Side-chain swaps in a nanobody against a Thermoprotei SWIM-type protein

The target was a SWIM-type domain-containing protein from Thermoprotei, and the sequence used may represent just one of its domains. The site was a mostly helical surface, where aliphatic and aromatic side chains lay among polar ones.

Target sequence: MPRSALTHAMSEARHNREAMNRIISKAAWLILDGRVIRISDIMYYVMGRKNRHIVRVDGGKLVCTCEGFKERGICSHVVAVSTVMWLSSGYEYLDEWVRARVERELKLLGRQPIR

Starting nanobody (VHH) sequence: QVQLVESGGGMVQPGGSLRLSCAASGFTDDPYFESWVRRAPGKGPEWVSTIVQADGSTYYADSVKGRFTISRDNAKNTLYLQMNSLKPEDTALYYCARVSVDVVTYPISFYWGQGTQVTVSS

Folding the sequences together gives this model.
């Protein structure tokens, strides 16, 4: 690898690490603040602070409607949904307060809880 | 090879304390968060607490706030859960879990330990 290419690769890795740190931190918050709502086996609604996003299964992969996903192929919403799906595949819902928040949000939107 | 190994579980009377440990080994230096998740008999998994490696942010389930403290000793690569004022409802198998993202290829990786039993009874 040429010296200039190695320097660029090292700089890009540091930038990606900073971006992934932010993505991981936000994903943890989304999960634990009850902002990941399961609509179906293939579709999730994710509530950011101001924006809402759809995460769905497409071709065996998770895709998100947010600009971060379009730009990078990964985002906090996909990480959060992936984590919830992983826990659900081996266990039921995360806990009662996540379930209660989902039910409250659906009632406010005039919809039934997802089971 | 990567590994998470929990320890520190046991039997304790209501109001007692325990400290759980989760020793991590073999992991790359990728961004991650680590969590404690518990499973009571006949129930699904319940998320207990999370610590984010990069900024040290901590999160707690309402059922444990004020009683449990998550922490990490990075030099020992070990996650802790200090559990105080234990109640019978805290009886469960406690797992540590890690979620990470590879900074180069971006796959999301998930890891569990085998769990450590906590039993709170008279």
């Amino acid at each position: 690898m040429p010296r200039s290419a190695l320097t660029h690769a090292m700089s890009e890795a540091r930038h990606n690490r900073e971006a992934m740190n932010r993505i991981i931190s936000k994903a943890a918050w989304l999960i634990l603040d009850g902002r990941v709502i399961r609509i179906s086996d293939i579709m999730y609604y994710v509530m950011g602070r101001k924006n809402r996003h759809i995460v769905r299964v497409d071709g065996g992969k998770l895709v998100c409607t947010c600009e971060g996903f379009k730009e990078r192929g990964i985002c906090s919403h996909v990480v959060a949904v992936s984590t919830v799906m992983w826990l659900s595949s081996g266990y039921e819902y995360l806990d009662e307060w996540v379930r209660a928040r989902v039910e409250r949000e659906l009632k406010l939107l005039g919809r039934q809880p997802i089971r | 090879q990567v590994q998470l190994v929990e320890s520190g579980g046991g039997m304790v009377q209501p109001g007692g304390s325990l400290r759980l440990s989760c020793a991590a080994s073999g992991f790359t230096d990728d961004p991650y968060f680590e969590s404690w998740v518990r499973r009571a008999p006949g129930k699904g998994p319940e998320w207990v607490s999370t610590i984010v490696q990069a900024d040290g942010s901590t999160y707690y389930a309402d059922s444990v706030k004020g009683r449990f403290t998550i922490s990490r000793d990075n030099a020992k690569n070990t996650l802790y859960l200090q559990m105080n004022s234990l109640k019978p409802e805290d009886t469960a198998l406690y797992y540590c879990a890690r979620v990470s993202v590879d900074v180069v290829t971006y796959p999301i990786s998930f890891y569990w330990g085998q769990g450590t039993q906590v039993t709170v009874s008279s």

All structures and outcomes described here were predicted by a model, and none was measured in an experiment. Residues are numbered sequentially along each chain, without an antibody numbering scheme.

In the starting design, the binder's CDR1 lay against target residues from R17 to A28, and CDR2 met N21, S25, W29 and L32. CDR3 stretched from the target's N16 and M20, across I74, V78 and V79, to S82, T83 and W86. The binder's framework contributed through W47 and W112. Each trial made one or two swaps in the best design so far and was compared with it.

Trial 1 made the CDR1 swap P31N, which ranked far lower. The proline had rested against the target's M20, N21 and I24, whereas the variant could not be placed reliably on the target. Asparagine is more polar and flexible, so the swap may have cost both a nonpolar contact and a restraint on the loop.

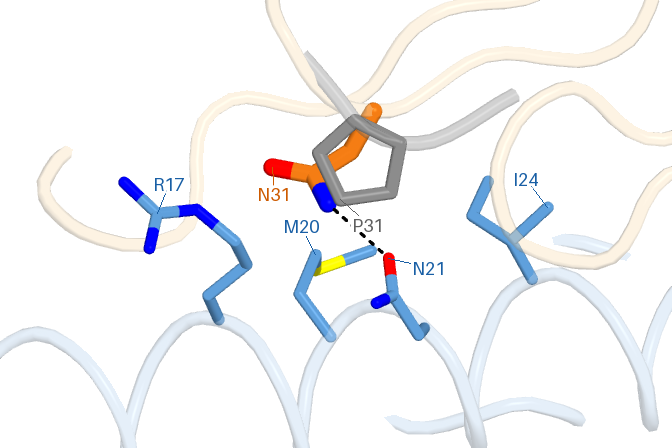
P31N is shown near target R17, M20, N21 and I24, with the old side chain gray, the new one orange and target residues blue. Throughout, dashed lines are the polar contacts of just the one model drawn; the text follows the consensus of the predictions, so the two can differ.

In trial 2, P31D/S100F was strongly disfavored by the calculation. It replaced the same proline with a charged residue and put a large ring at a CDR3 position that had only grazed the target's I24. No dependable binding arrangement emerged, and the effects of the two swaps could not be separated.

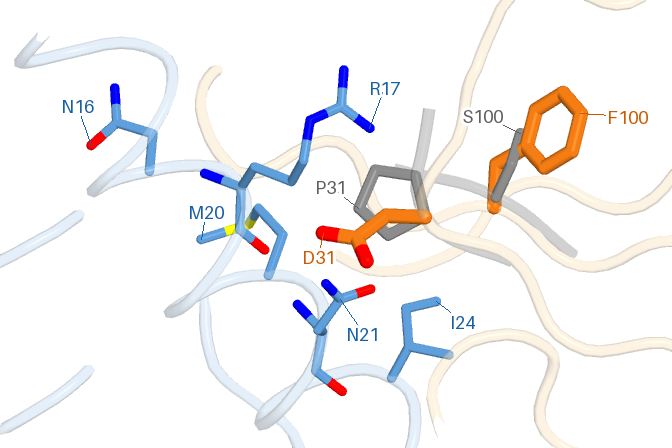
P31D/S100F is laid onto the earlier design's pose, near target N16, R17, M20, N21 and I24.

Trial 3 introduced F110V in CDR3, and the variant was predicted to bind much more weakly. Phenylalanine had covered the target's S82, T83 and W86; with valine, the position of the whole binder became uncertain. A short, branched side chain probably could not span the surface that the ring had reached.

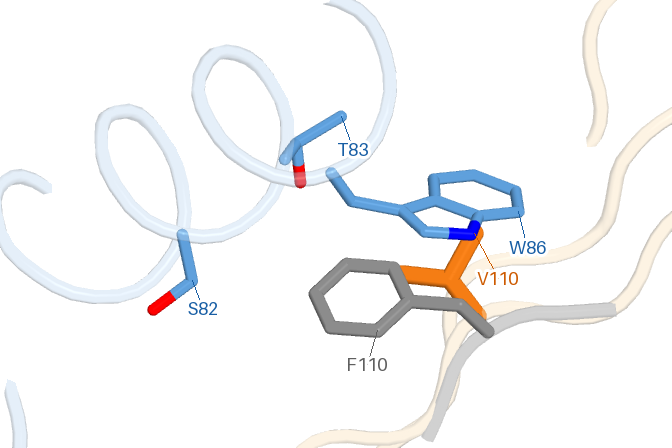
F110V is laid onto the earlier design's pose, beside target S82, T83 and W86.

Trial 4 tried F110H, which ranked higher and was carried forward. Histidine kept the contacts with the target's S82, T83 and W86 and added a hydrogen bond to T83, while the binder's I108 also reached S82. A flat ring with polar nitrogens plausibly suited a patch made of hydroxyl groups and a tryptophan.

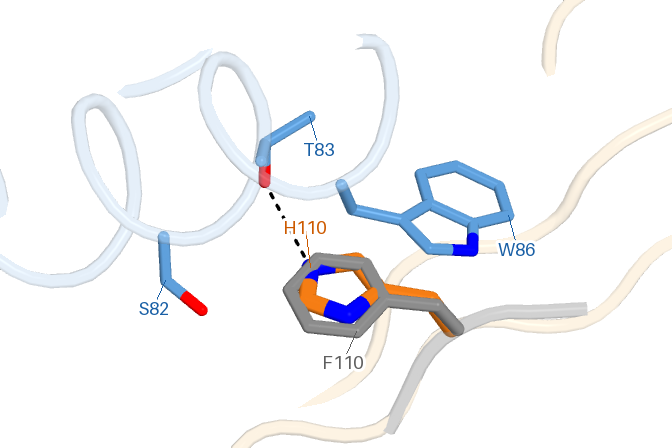
F110H is shown with target S82, T83 and W86.

In trial 5, F33L/Y106D was expected to give a much weaker binder. Leucine in CDR1 still touched the target's I24 and A28, but aspartate in CDR3 gave up the tyrosine's hydrogen bond to N16 and its contacts with M20, R72 and I74. Hydrogen bonds from the binder's V103 and H110 also disappeared. A short, charged group seemed a poor match for methionine and isoleucine, although either swap could have contributed.

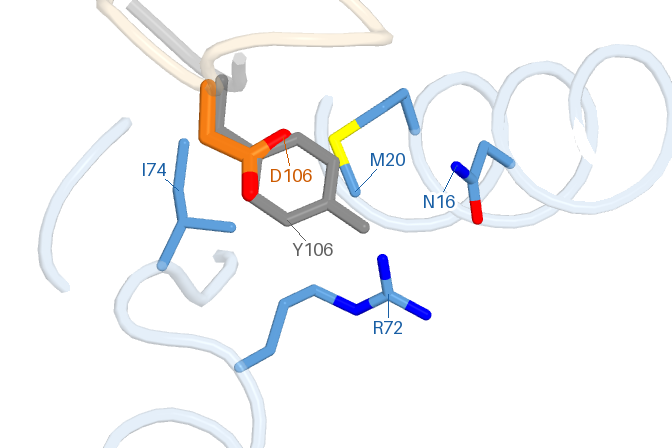
Y106D is shown with target N16, M20, R72 and I74.

Trial 6 made F33M alone, and the design ranked lower. Methionine met the target's I24 and A28 just as phenylalanine had, though the binder's V101 lost touch with target V79. A flexible chain may have filled this space less snugly than a rigid ring.

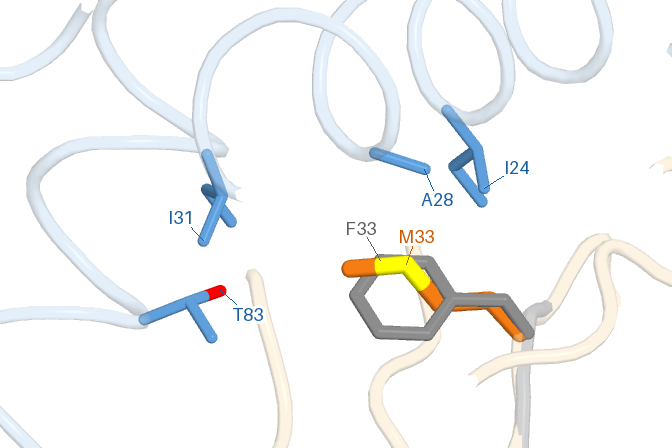
F33M is shown with target I24, A28, I31 and T83.

The CDR3 swap Y111H, in trial 7, left the ranking about the same and was not kept. Both rings only brushed the target's W86, consistent with a peripheral position. The binder's V103 lost its contact and backbone hydrogen bond with target N16, at little apparent cost.

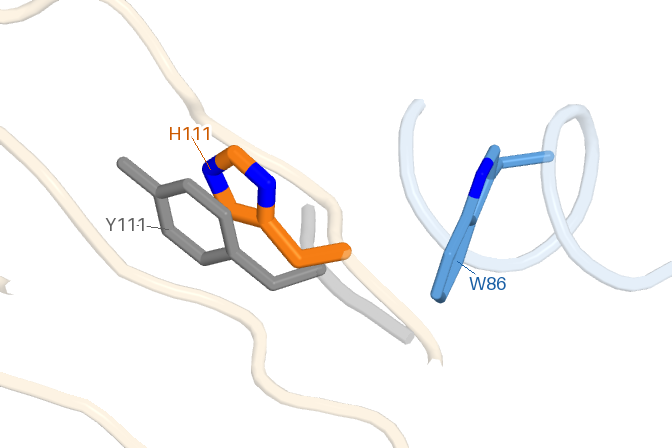
Y111H is shown beside target W86.

With Y106F, trial 8 produced a design predicted to bind more tightly, and this swap joined F110H in the best design so far. Without the hydroxyl, the ring stayed against the target's M20 and I74 but no longer touched R72 or hydrogen-bonded to N16. Elsewhere, binder F33 gained target A27 and binder Y59 gained target A28, while some CDR3 contacts lapsed. The hydrogen bond was apparently dispensable, perhaps because such bonds must repay the cost of taking polar groups out of water.

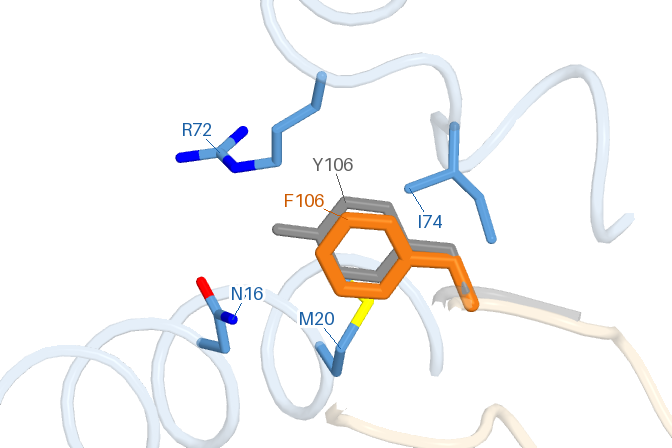
Y106F is shown with target N16, M20, R72 and I74.

The calculation disfavored Y32F/Y111I in trial 9. Before and after, binder position 32 in CDR1 only skimmed the target's I24, and position 111 only skimmed W86. The shifts occurred elsewhere, as the binder's P31 and V103 gained contacts while F33 and W47 lost some. These mixed changes offered no clear explanation.

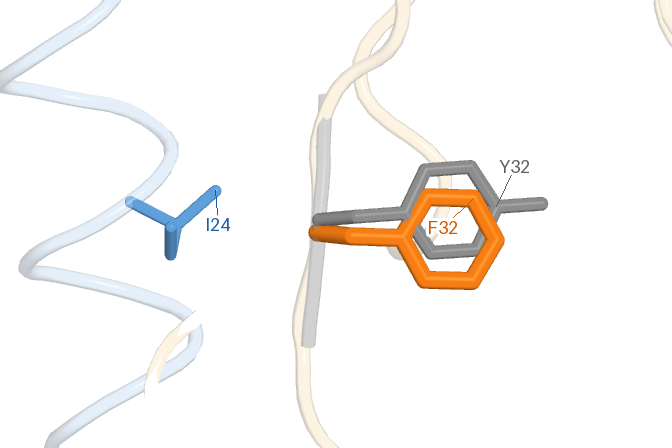
Y32F is shown beside target I24.

Trial 10 added a hydroxyl through F33Y and ranked far lower. Tyrosine kept the target's I24 and A28, lost A27 and formed a hydrogen bond to T83. Meanwhile the binder's H110 lost its hold on T83 and bonded to S82 instead. The new hydroxyl may have competed with the histidine, illustrating how one hydrogen bond can come at the expense of another.

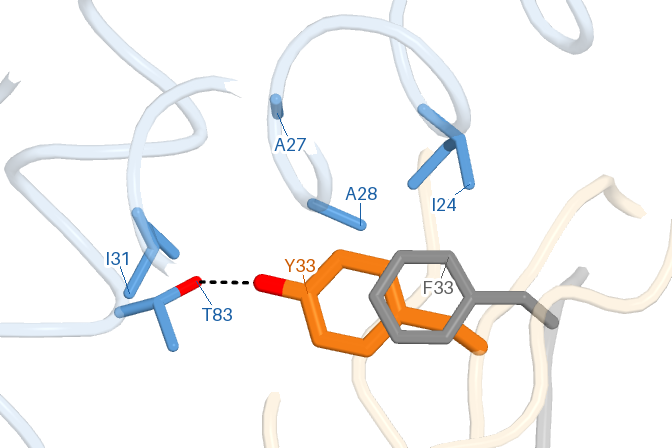
F33Y is shown with target I24, A27, A28, I31 and T83.

In trial 11, the CDR2 swap T50W was expected to make a much weaker binder. Threonine had touched the target's L32, and tryptophan reached A28 and I31 as well. However, the binder's F33 lost target A27, suggesting that the bulky ring crowded an already fitted region.

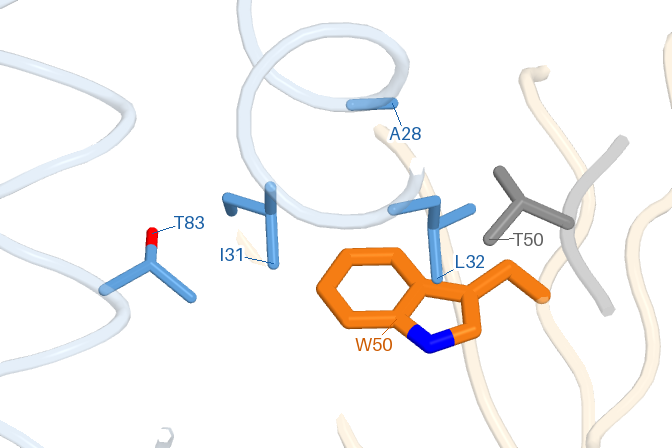
T50W is shown with target A28, I31, L32 and T83.

Trial 12 combined V99P/I108L in CDR3 and was heavily disfavored. Valine had contacted the target's T83, and isoleucine had nestled against I74, V78 and V79. The variant yielded no trustworthy complex. Proline could have distorted the backbone, or leucine's different branching could have spoiled the fit, but neither was tested alone.

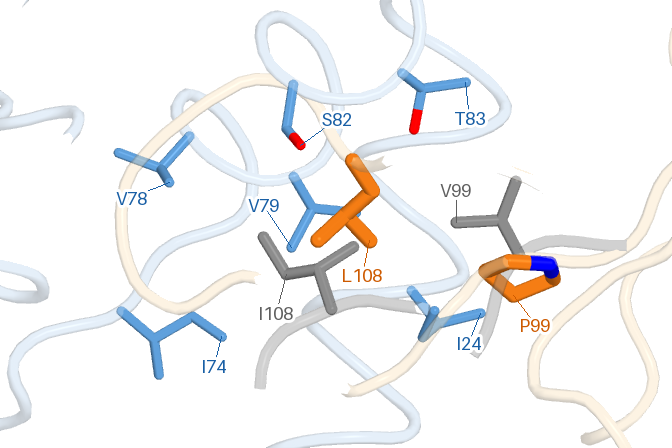
V99P/I108L is laid onto the earlier design's pose, near target I24, I74, V78, V79, S82 and T83.

The V99M variant of trial 13 was predicted to bind far more weakly. The longer side chain left the target's T83 for I24 and V79. At the same time, binder F33 lost target A27, and binder W47 lost target I31 and T83. Making room for methionine may have unsettled these neighboring contacts.

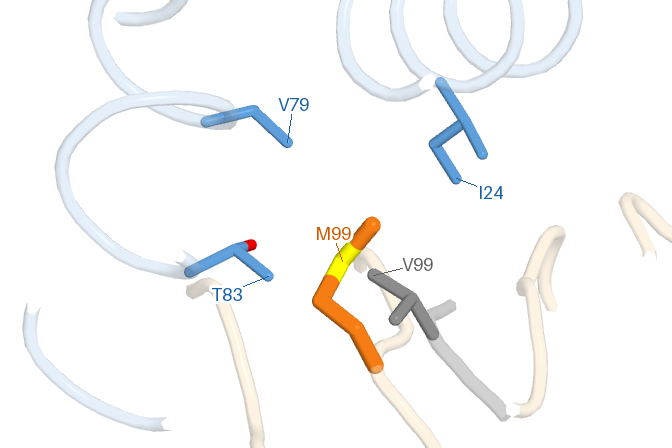
V99M is shown with target I24, V79 and T83.

Trial 14 tested I108F, which ranked much lower. Phenylalanine retained the target's I74, V78 and V79 and added S82, but binder F33 lost target A27 and binder W47 lost target T83 and L87. The larger side chain may have propped the surfaces apart, gaining a local contact at the cost of distant ones.

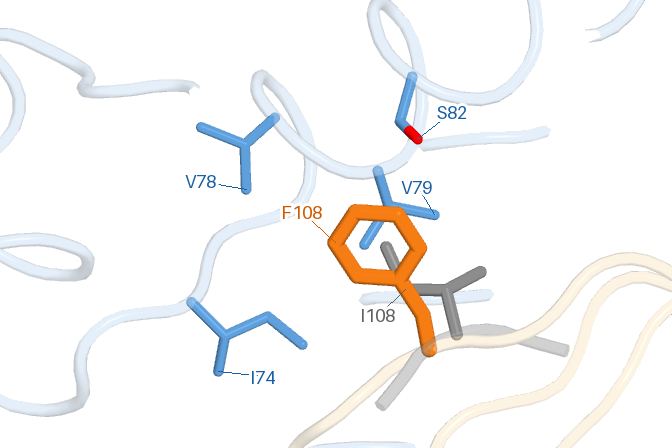
I108F is shown with target I74, V78, V79 and S82.

In trial 15, D55N in CDR2 ranked about level with the best design so far and was not retained. Aspartate had made only glancing contact with the target's S25, whereas asparagine formed a hydrogen bond to it. That bond may have offered little over bonding to water.

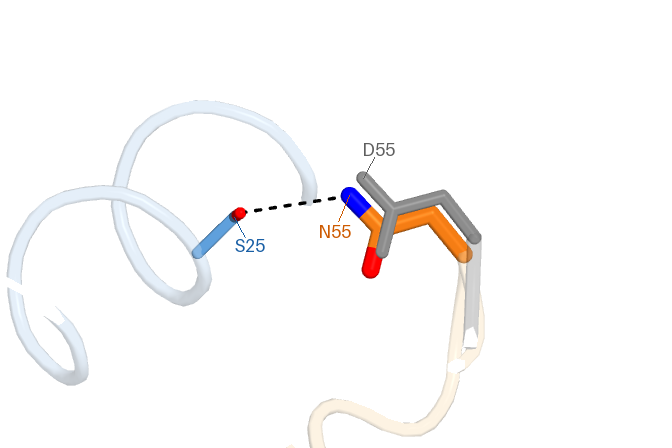
D55N is shown beside target S25.

Trial 16 paired V99M/F106G, and the calculation strongly disfavored the result. Methionine again moved from the target's T83 to I24 and V79, while glycine lost M20 and scarcely reached I74. Because V99M had already caused a large drop alone, the glycine's share remained unknown.

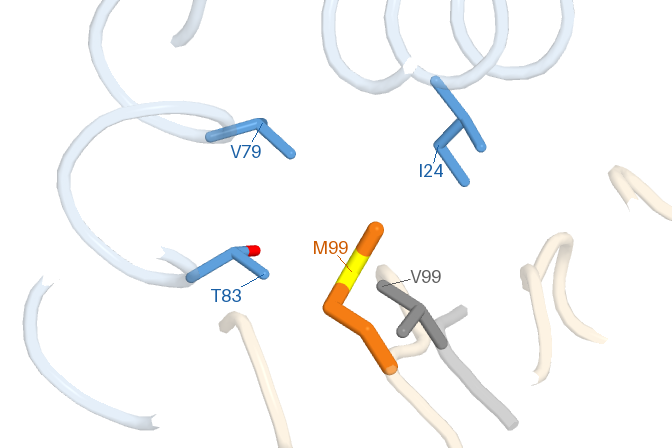
The V99M swap of this pair is shown with target I24, V79 and T83.

F106L, in trial 17, was expected to yield a far weaker binder. Leucine touched the target's M20 and I74 as phenylalanine had, but binder F33 and Y59 lost their respective contacts with target A27 and A28. Nonpolar character alone was evidently insufficient here, and leucine's forked shape may have altered how the binder sat.

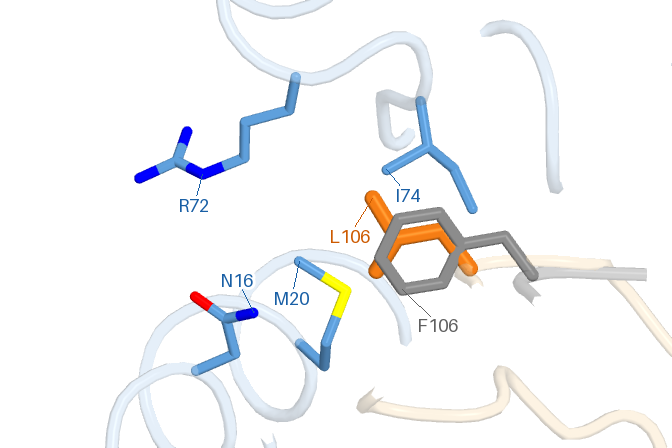
F106L is shown with target N16, M20, R72 and I74.

Trial 18 made F106Q/P107E, which was favored by the calculation and kept. Glutamine maintained the contacts with the target's M20 and I74, while binder position 107 had no lasting target contact as either proline or glutamate. The binder's V103 traded target M20 for N16, and framework P45 gained target Y91. Glutamine's unbranched chain may have fitted well, or replacing proline may have relaxed the loop, but neither swap could be credited alone.

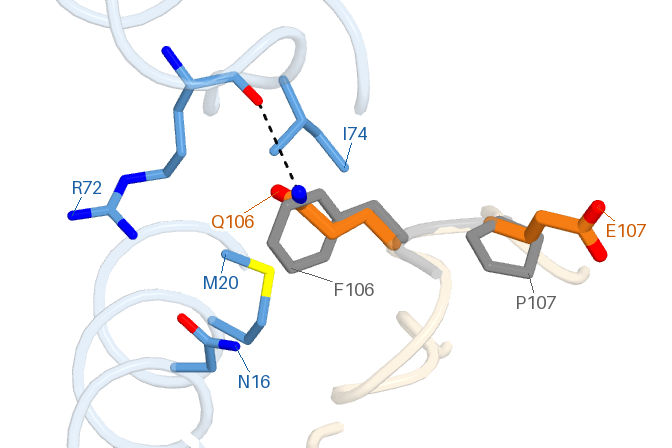
F106Q/P107E is shown with target N16, M20, R72 and I74.

The best design overall carried Y106Q/P107E/F110H relative to the start. It ranked far higher than the starting design, and its interface was predicted with confidence.

Final sequence: QVQLVESGGGMVQPGGSLRLSCAASGFTDDPYFESWVRRAPGKGPEWVSTIVQADGSTYYADSVKGRFTISRDNAKNTLYLQMNSLKPEDTALYYCARVSVDVVTQEISHYWGQGTQVTVSS

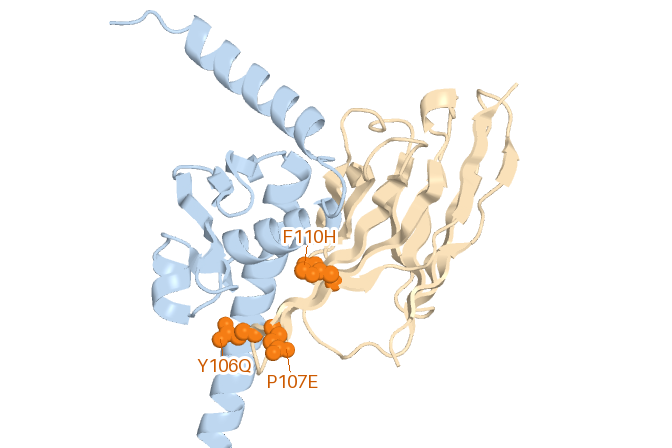
The final complex is shown with the target pale blue, the binder pale orange and the side chains of Y106Q/P107E/F110H as orange spheres.

For this target, the predictions favored a closely fitted, largely nonpolar interface with selective polar contacts. In CDR1, that meant proline at 31 against the target's M20 and N21, and phenylalanine at 33 against I24, A27 and A28. In CDR3, it meant isoleucine at 108 against the target's I74, V78 and V79, and a ring at 110, preferably histidine bonded to T83. Binder position 106 covered target M20 and I74 well as phenylalanine, and the design did better still with glutamine there and glutamate at 107. The binder's W47, Y59, V101 and W112 supplied further contacts, although no alternatives were tested.

The predictions argued against enlarging the binder's T50, V99 or I108, replacing P31, putting methionine or tyrosine at 33, or using leucine at 106 or valine at 110. An extra contact or hydrogen bond was no guarantee of a higher rank, and several disfavored swaps added one while loosening the binder's existing contacts through F33, W47 or H110.